The target is the mini-circle protein from Actinomycetes.

Target sequence: MTSEQERAALLLALGSARRHVLDQAAGMDEAQLRAVVAPSGWSTLGLLRHLTLSDERYWFEVVVAGGPLDFWPEGPNGDWVVADDEDPDAVLTAYRHAIATSDRILAGVDLDAPPRRPEPGWADSGAFPTVRSVVLHVIVETSTHAGQLDLVREVLDGHQHLVL

Starting nanobody, numbered sequentially like the target: QVQLVESGGGVVQAGGSLRLSCAASGSIGWIDTMAWYRQAPGNVRRLVAAIRSPPTTTNYEDSVRGRFTISRDNAENTVSLQMNSLKPEDTAIYYCNVQWKDEFGLGRGESWGQGTQVTVSS

Computed backbone of the complex, before any changes:
Amino acid sequence: MTSEQERAALLLALGSARRHVLDQAAGMDEAQLRAVVAPSGWSTLGLLRHLTLSDERYWFEVVVAGGPLDFWPEGPNGDWVVADDEDPDAVLTAYRHAIATSDRILAGVDLDAPPRRPEPGWADSGAFPTVRSVVLHVIVETSTHAGQLDLVREVLDGHQHLVL
Amino acid sequence: QVQLVESGGGVVQAGGSLRLSCAASGSIGWIDTMAWYRQAPGNVRRLVAAIRSPPTTTNYEDSVRGRFTISRDNAENTVSLQMNSLKPEDTAIYYCNVQWKDEFGLGRGESWGQGTQVTVSS
Repeated sequence: MTSEQERAALLLALGSARRHVLDQAAGMDEAQLRAVVAPSGWSTLGLLRHLTLSDERYWFEVVVAGGPLDFWPEGPNGDWVVADDEDPDAVLTAYRHAIATSDRILAGVDLDAPPRRPEPGWADSGAFPTVRSVVLHVIVETSTHAGQLDLVREVLDGHQHLVL
Repeated sequence: QVQLVESGGGVVQAGGSLRLSCAASGSIGWIDTMAWYRQAPGNVRRLVAAIRSPPTTTNYEDSVRGRFTISRDNAENTVSLQMNSLKPEDTAIYYCNVQWKDEFGLGRGESWGQGTQVTVSS
């Protein structure tokens, strides 16, 4: 596989995972988006915020591109919290915007380069030595959460994204 | 598996200070969150402070904010809780908690310390 073919495959996988999440969320009304079905206590809106802040913005805007970390919410698991008065469309728009920003960053990046802004908490253990490894991590995170949404949708309205 | 070794508990007069320490060991990718919880007699275990990475952030229970400071030594996988201006209501068993992930960030685990008693006398 050439370097160009690898980049295309990684960006395709990332895009596919994001589209999977967005397709599942688009099929939900506001009550479904806010519903909590698992004992762990998260909603689809909270998961979308988590993907926005913890996966797209942190890993690509901060870690890969070296931008400032000035958006992290207070509280334990604050990146999963969406207030009752926040507009669900604003949460979805923020995710789409973060995706667009990430795509611009990744278009100009060397996959073999180290991240511009590693953190000692994970870098000292040797995690994420390259931009490629960060992209792989976000693909895996987003795909895992997409699978969680498949189950949430099935519980809430019987929709089955995967037909077994 | 992550093993936790806690230290630093004891008896102290109101207004005094203590420093709790917890060292994590084992074969893991990285430790995502290190935290201290406490449990007073007859109560549920409650979060006192947490330090998280990635990204590196701290969270505190309101009653300890400004008095307690959580810190993390990533090279030693150690979390500390500096407790100043201690009050009798801080009396509890304090538990270290870590959440850790494998090298791909997907597999995860949680480990608890055995607890260390903190007693604040008036």

All structures and binding effects below are computed predictions, not experimental measurements.

## Variant 1: P55F

The starting design, which is the first baseline, has no reliable pose, so contacts cannot be assigned to its CDR2 residue P55. The binder bearing P55F is predicted to bind worse than the baseline. Its pose is also uncertain, leaving the loss unexplained.

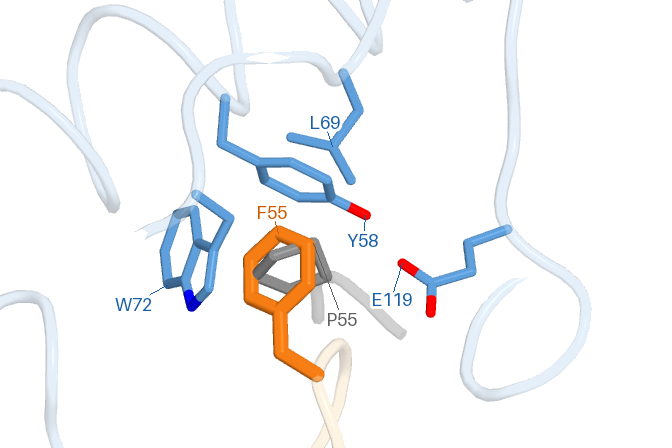
P55F near target Y58, L69, W72 and E119, with the old side chain gray, the new one orange and target residues blue. In every panel, a dashed line is a polar contact in that particular model; the discussion ignores those that don't recur across predictions.

## Variant 2: D32K

D32K reverses a charge in CDR1, where contacts are likewise unknown. For predicted binding, the substitution is neutral. The pose remains unsettled, and the baseline stays.

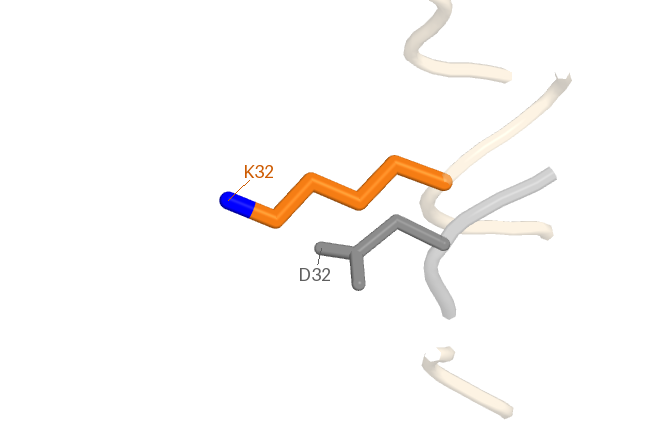
D32K, with no target residue close enough to draw.

## Variant 3: L106M

L106M replaces a CDR3 leucine, whose contacts are undefined, with a more flexible hydrophobic residue. Modelled binding is on par with that of the baseline. No dependable pose emerges, and leucine is retained.

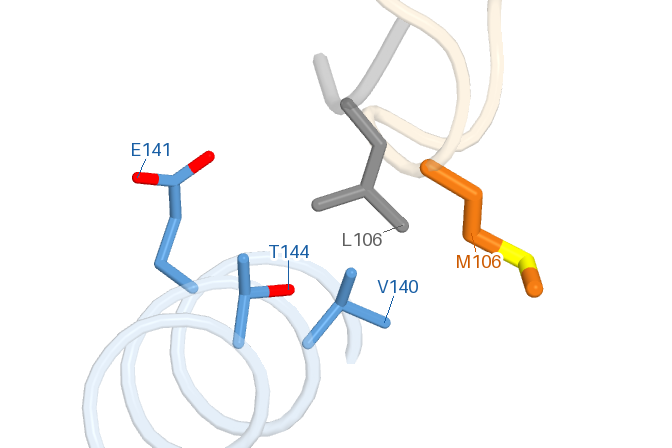
L106M near target V140, E141 and T144.

## Variant 4: P55L and F104P

P55L removes a proline from CDR2 and F104P adds one to CDR3; neither original residue has assignable contacts. This binder is predicted to hold the target less well than the baseline. It too lacks a reliable pose, and the two effects cannot be separated.

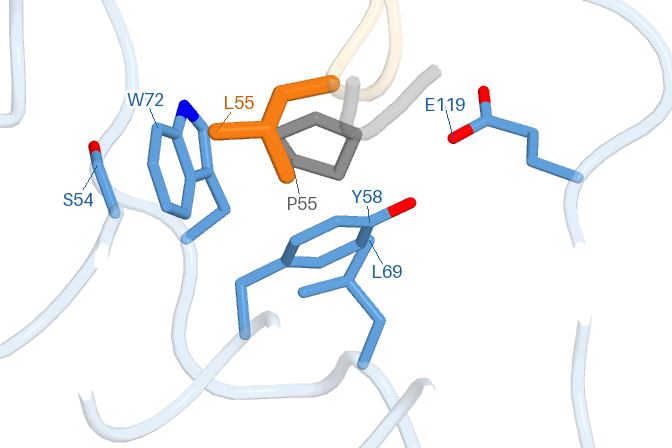
P55L near target S54, Y58, L69, W72 and E119.

## Variant 5: T58I

T58I exchanges a CDR2 threonine of unknown contacts for a nonpolar residue that is also β-branched. For predicted binding, it is beneficial, and the variant becomes the baseline. The complex now has a defined pose, yet I58 makes no persistent target contact. It may act indirectly by supporting the shape of CDR2.

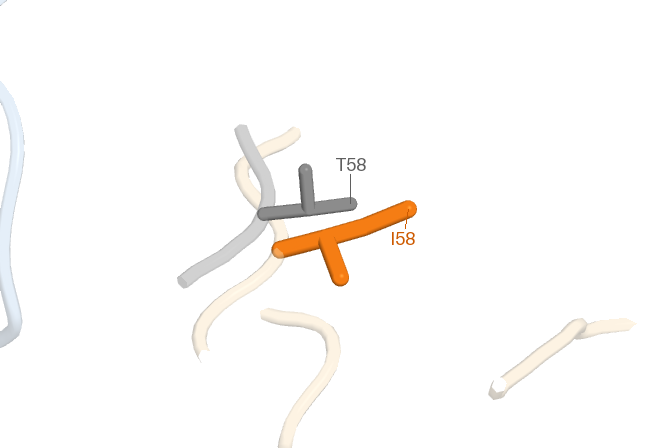
T58I, with no target residue within drawing range.

## Variant 6: T57F

CDR2 residue T57 rests against target W72. Computed binding after T57F is far worse than that of the baseline. The pose becomes unreliable, perhaps because a phenyl ring is too bulky beside W72.

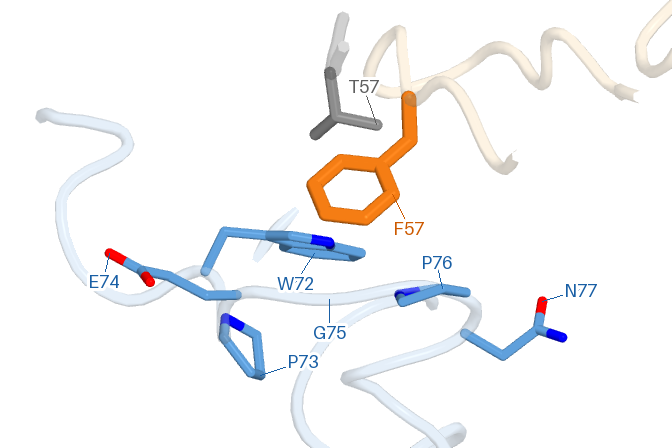
T57F near the target stretch from W72 to N77.

## Variant 7: I31R and G105F

I31 in CDR1 grazes target G121, and G105 in CDR3 grazes target H137. The binder bearing I31R and G105F is expected to bind about as well as the baseline, which stays. R31 forms a salt bridge with target E141, while F105 finds no lasting partner. Binder W30 gains packing on target H137, but binder L106 leaves target V140, so gains and losses may cancel.

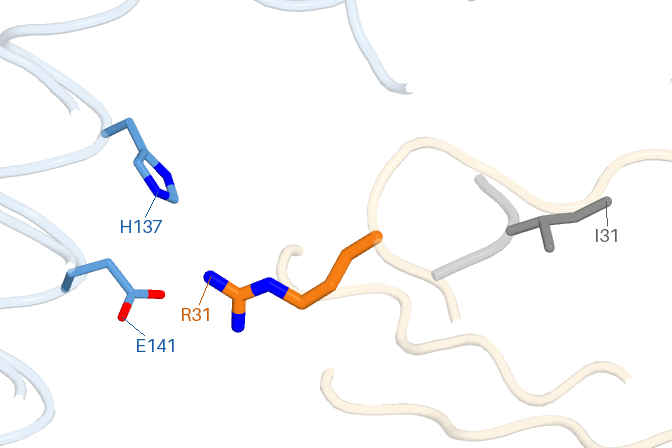
I31R near target H137 and E141, with the old binder superposed on the new pose.

## Variant 8: N59K

CDR2 residue N59 lies against target P76. For predicted binding, N59K is strongly detrimental. The pose is no longer well defined. A long, charged side chain may suit this proline surface less than a compact, neutral amide does.

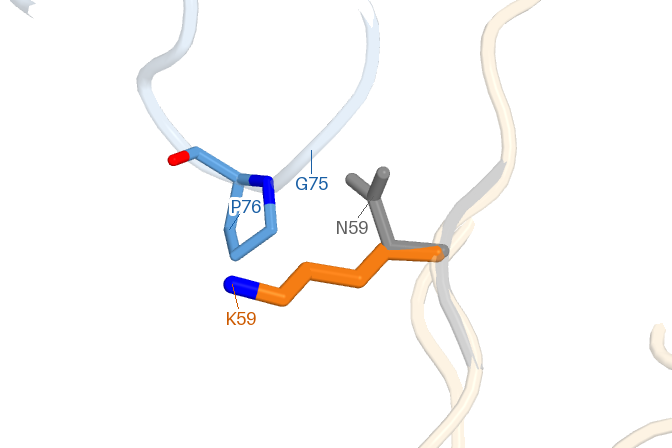
N59K near target G75 and P76, with the variant superposed on the earlier pose.

## Variant 9: P54A

CDR2 residue P54 packs against target Y58, W59 and W122. Modelled binding after P54A is far better than that of the baseline, which this variant replaces. A54 keeps Y58 and W59 but gives up W122. Binder S53 now packs on target G121, framework R72 hydrogen-bonds to the G121 backbone, and CDR3 residue K101 forms a salt bridge with target E141. The smaller, less constrained alanine probably lets the loop settle against the aromatic patch, bringing other residues within reach.

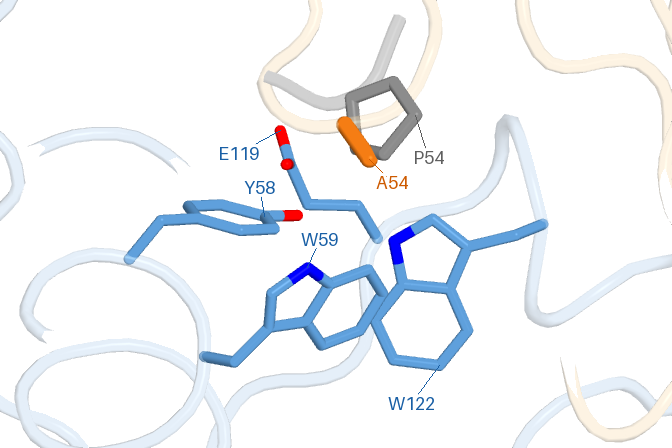
P54A near target Y58, W59, E119 and W122.

## Variant 10: G29L

G29 in CDR1 only brushes target S125. The binder bearing G29L is predicted to bind worse than the baseline. L29 makes a backbone hydrogen bond to S125 and binder F104 packs on target L136, but the bond from binder R72 to target G121 disappears. CDR1 may need the backbone freedom of glycine here.

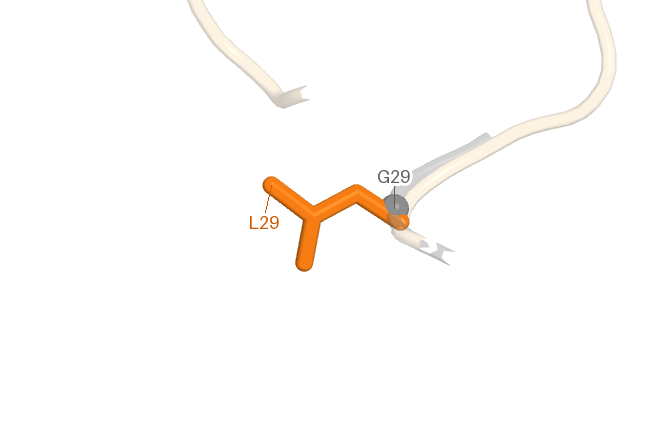
G29L, with no target residue close enough to draw.

## Variant 11: R52P

CDR2 residue R52 makes marginal contact with target N77. For computed binding, R52P is strongly detrimental. No reliable pose remains. Because the original contact is so slight, the likelier cause is that proline, which restricts the backbone and lacks an amide hydrogen, distorts CDR2.

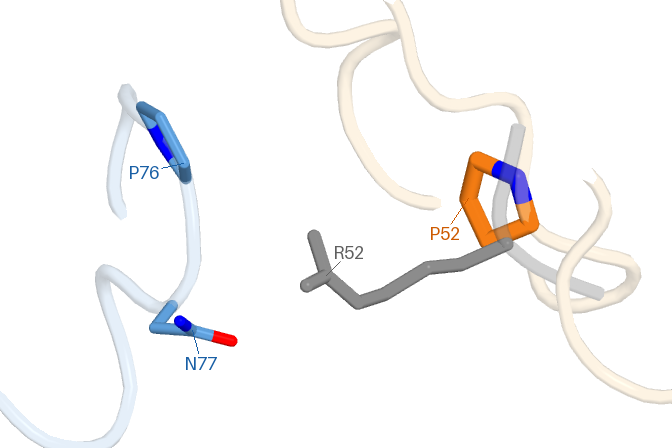
R52P near target P76 and N77, with the variant superposed on the earlier pose.

## Variant 12: W30S

W30 in CDR1 packs against target W122, A127 and F128. Predicted binding after W30S is worse than that of the baseline. Serine makes no stable contact, and the hydrogen bonds from binder T56 to target E119 and binder R72 to target G121 are lost. Binder R52 newly engages target S54 and W72, and binder N74 bonds to the target P120 backbone. These gains apparently cannot replace a large ring on a hydrophobic patch.

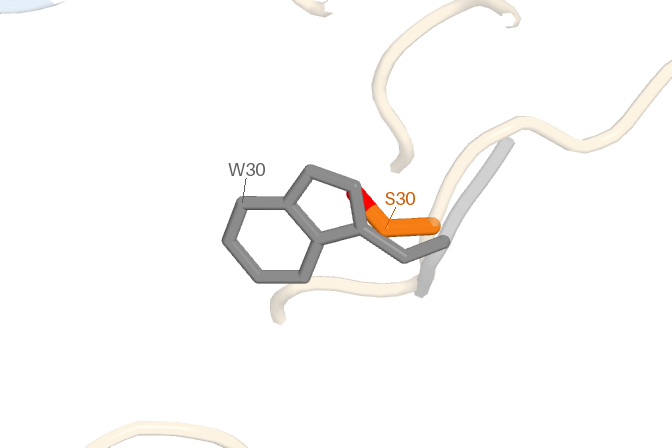
W30S, with the old binder superposed on the new pose and no target residue within drawing range.

## Variant 13: G29K

G29K places a long, charged side chain at the CDR1 glycine that brushes target S125. This binder is expected to bind less well than the baseline. K29 also just grazes S125, and binder R72 again loses its bond to target G121. The similar effects of lysine and leucine suggest that removing glycine matters more than the chemistry added.

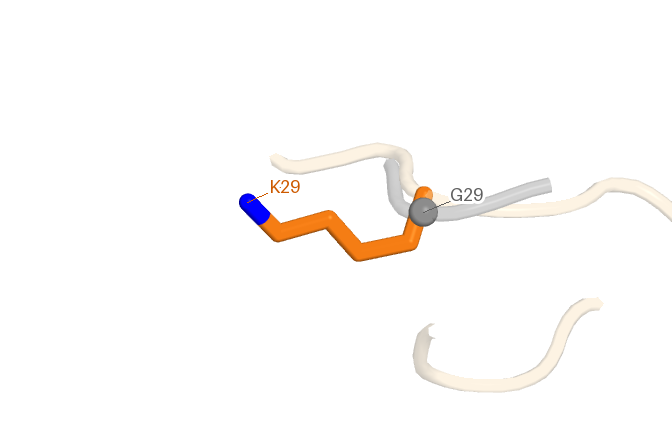
G29K, with no target residue close enough to draw.

## Variant 14: D32K and G107F

Neither D32 in CDR1 nor G107 in CDR3 contacts the target consistently. For predicted binding, D32K with G107F is beneficial, and both enter the baseline. The new side chains also lack steady partners. The backbone of binder A54 gains a hydrogen bond to target E119, while binder R108 loses a salt bridge with target E141. The benefit is presumably indirect. D32K alone was neutral only in the starting design, so neither substitution can be singled out.

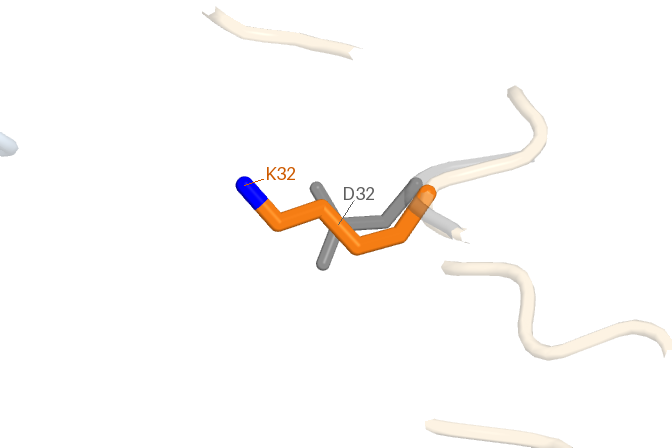
D32K, with no target residue within drawing range.

## Variant 15: N59K and K101R

Binder N59 rests on target P76, and binder K101 pairs with target E141. Modelled binding after N59K and K101R is worse than that of the baseline. K59 still packs on P76, but R101 has no persistent contact. Binder R108 takes over the E141 salt bridge, and binder F104 meets target S133. Either substitution could be responsible, although N59K was already unfavorable alone.

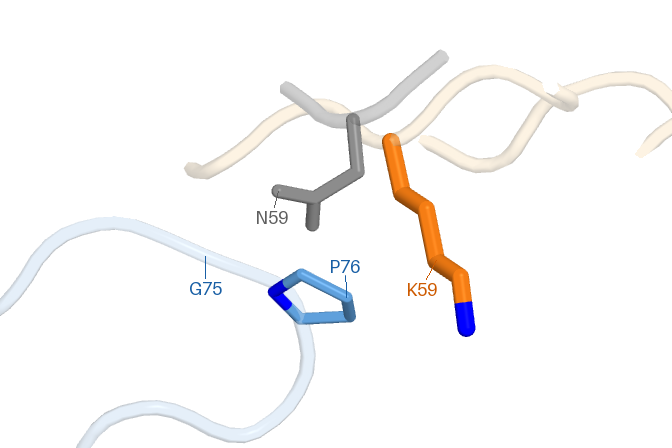
N59K near target G75 and P76.

## Variant 16: P55L

CDR2 residue P55 nestles against target Y58, L69 and W72. The binder bearing P55L is predicted to bind far worse than the baseline. Its pose becomes uncertain. Leucine and phenylalanine both fare poorly despite being hydrophobic, suggesting that this site depends on the compact ring and fixed backbone of proline.

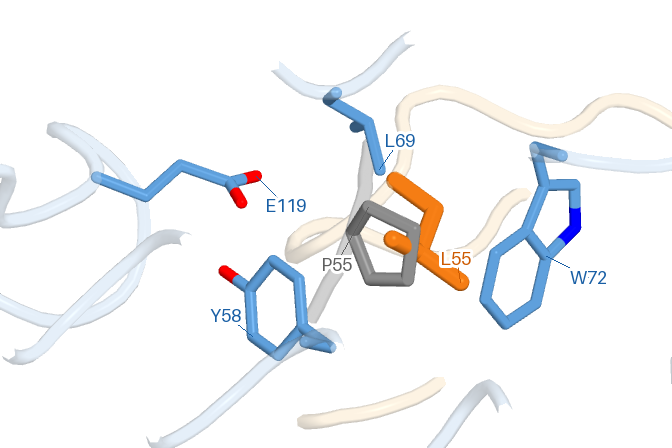
P55L near target Y58, L69, W72 and E119.

## Variant 17: L106I

L106 in CDR3 packs against target V140. For computed binding, L106I is neutral, and the baseline is unchanged. Isoleucine keeps the V140 contact. As methionine was also tolerated, the position seems to accept medium-sized hydrophobic residues of different shapes.

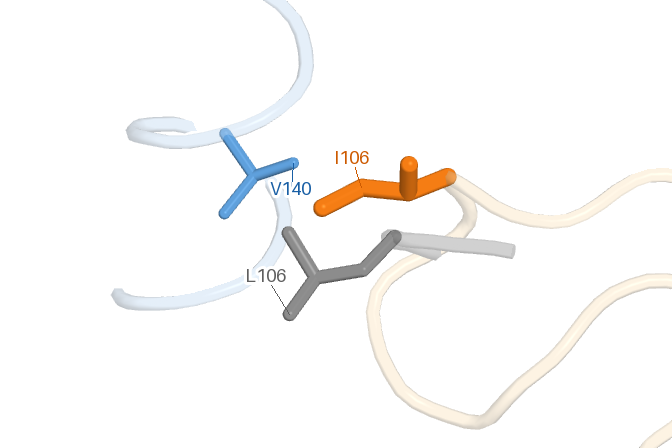
L106I near target V140.

## Variant 18: G29S and T57E

In this baseline, binder G29 lightly touches target S125, and binder T57 lightly touches target W72. Predicted binding after G29S and T57E is worse than that of the baseline. S29 forms a backbone hydrogen bond to S125, E57 skims target W72, P73 and G75, and binder F104 packs on target S133. These contacts do not explain the decline, and other replacements at each position were unfavorable, so either substitution may contribute.

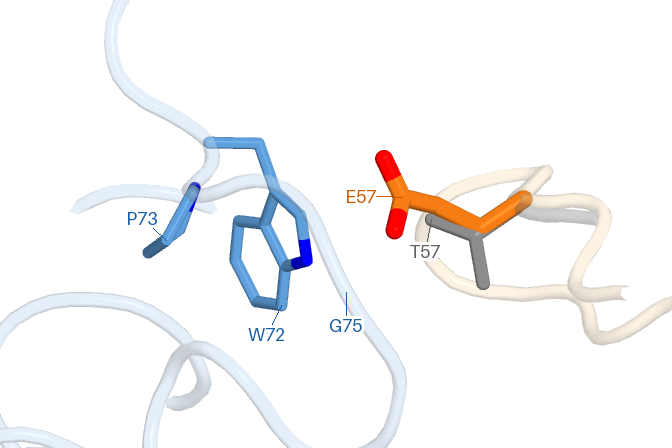
T57E near target W72, P73 and G75.

## The resulting design

The best design is variant 14, carrying D32K, P54A, T58I and G107F. It has a confidently modelled interface and is predicted to bind far better than the starting nanobody.

Final sequence: QVQLVESGGGVVQAGGSLRLSCAASGSIGWIKTMAWYRQAPGNVRRLVAAIRSAPTTINYEDSVRGRFTISRDNAENTVSLQMNSLKPEDTAIYYCNVQWKDEFGLFRGESWGQGTQVTVSS

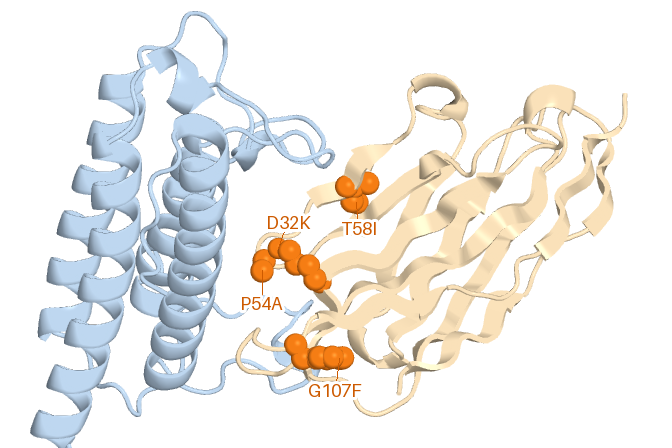
The final complex, with the target pale blue, the binder pale orange and side chains that differ from the start as orange spheres.

The predictions favor a compact CDR2 against the target's aromatic surface: a small alanine at binder position 54 for target Y58 and W59, and proline at 55 for target Y58, L69 and W72. Binder T56 and the A54 backbone hydrogen-bond to target E119, while the neutral binder N59 rests on target P76. In CDR1, the large aromatic W30 covers target W122, A127 and F128.

Around this core, binder S53 and R72 engage target G121, and binder N74 packs on target D124. CDR3 supplies a positive charge, K101, for target E141, and hydrophobic side chains at 104 and 106 for target L136 and V140, with some freedom of shape at 106. Binder I58 and the K32/F107 pair are favored without steady contacts of their own.

The predictions argue against replacing binder G29, shrinking W30 to serine, and introducing proline at 52, larger hydrophobic residues at 55, phenylalanine at 57 or lysine at 59. New contacts alone are a poor guide, since several variants gain them while predicted binding falls.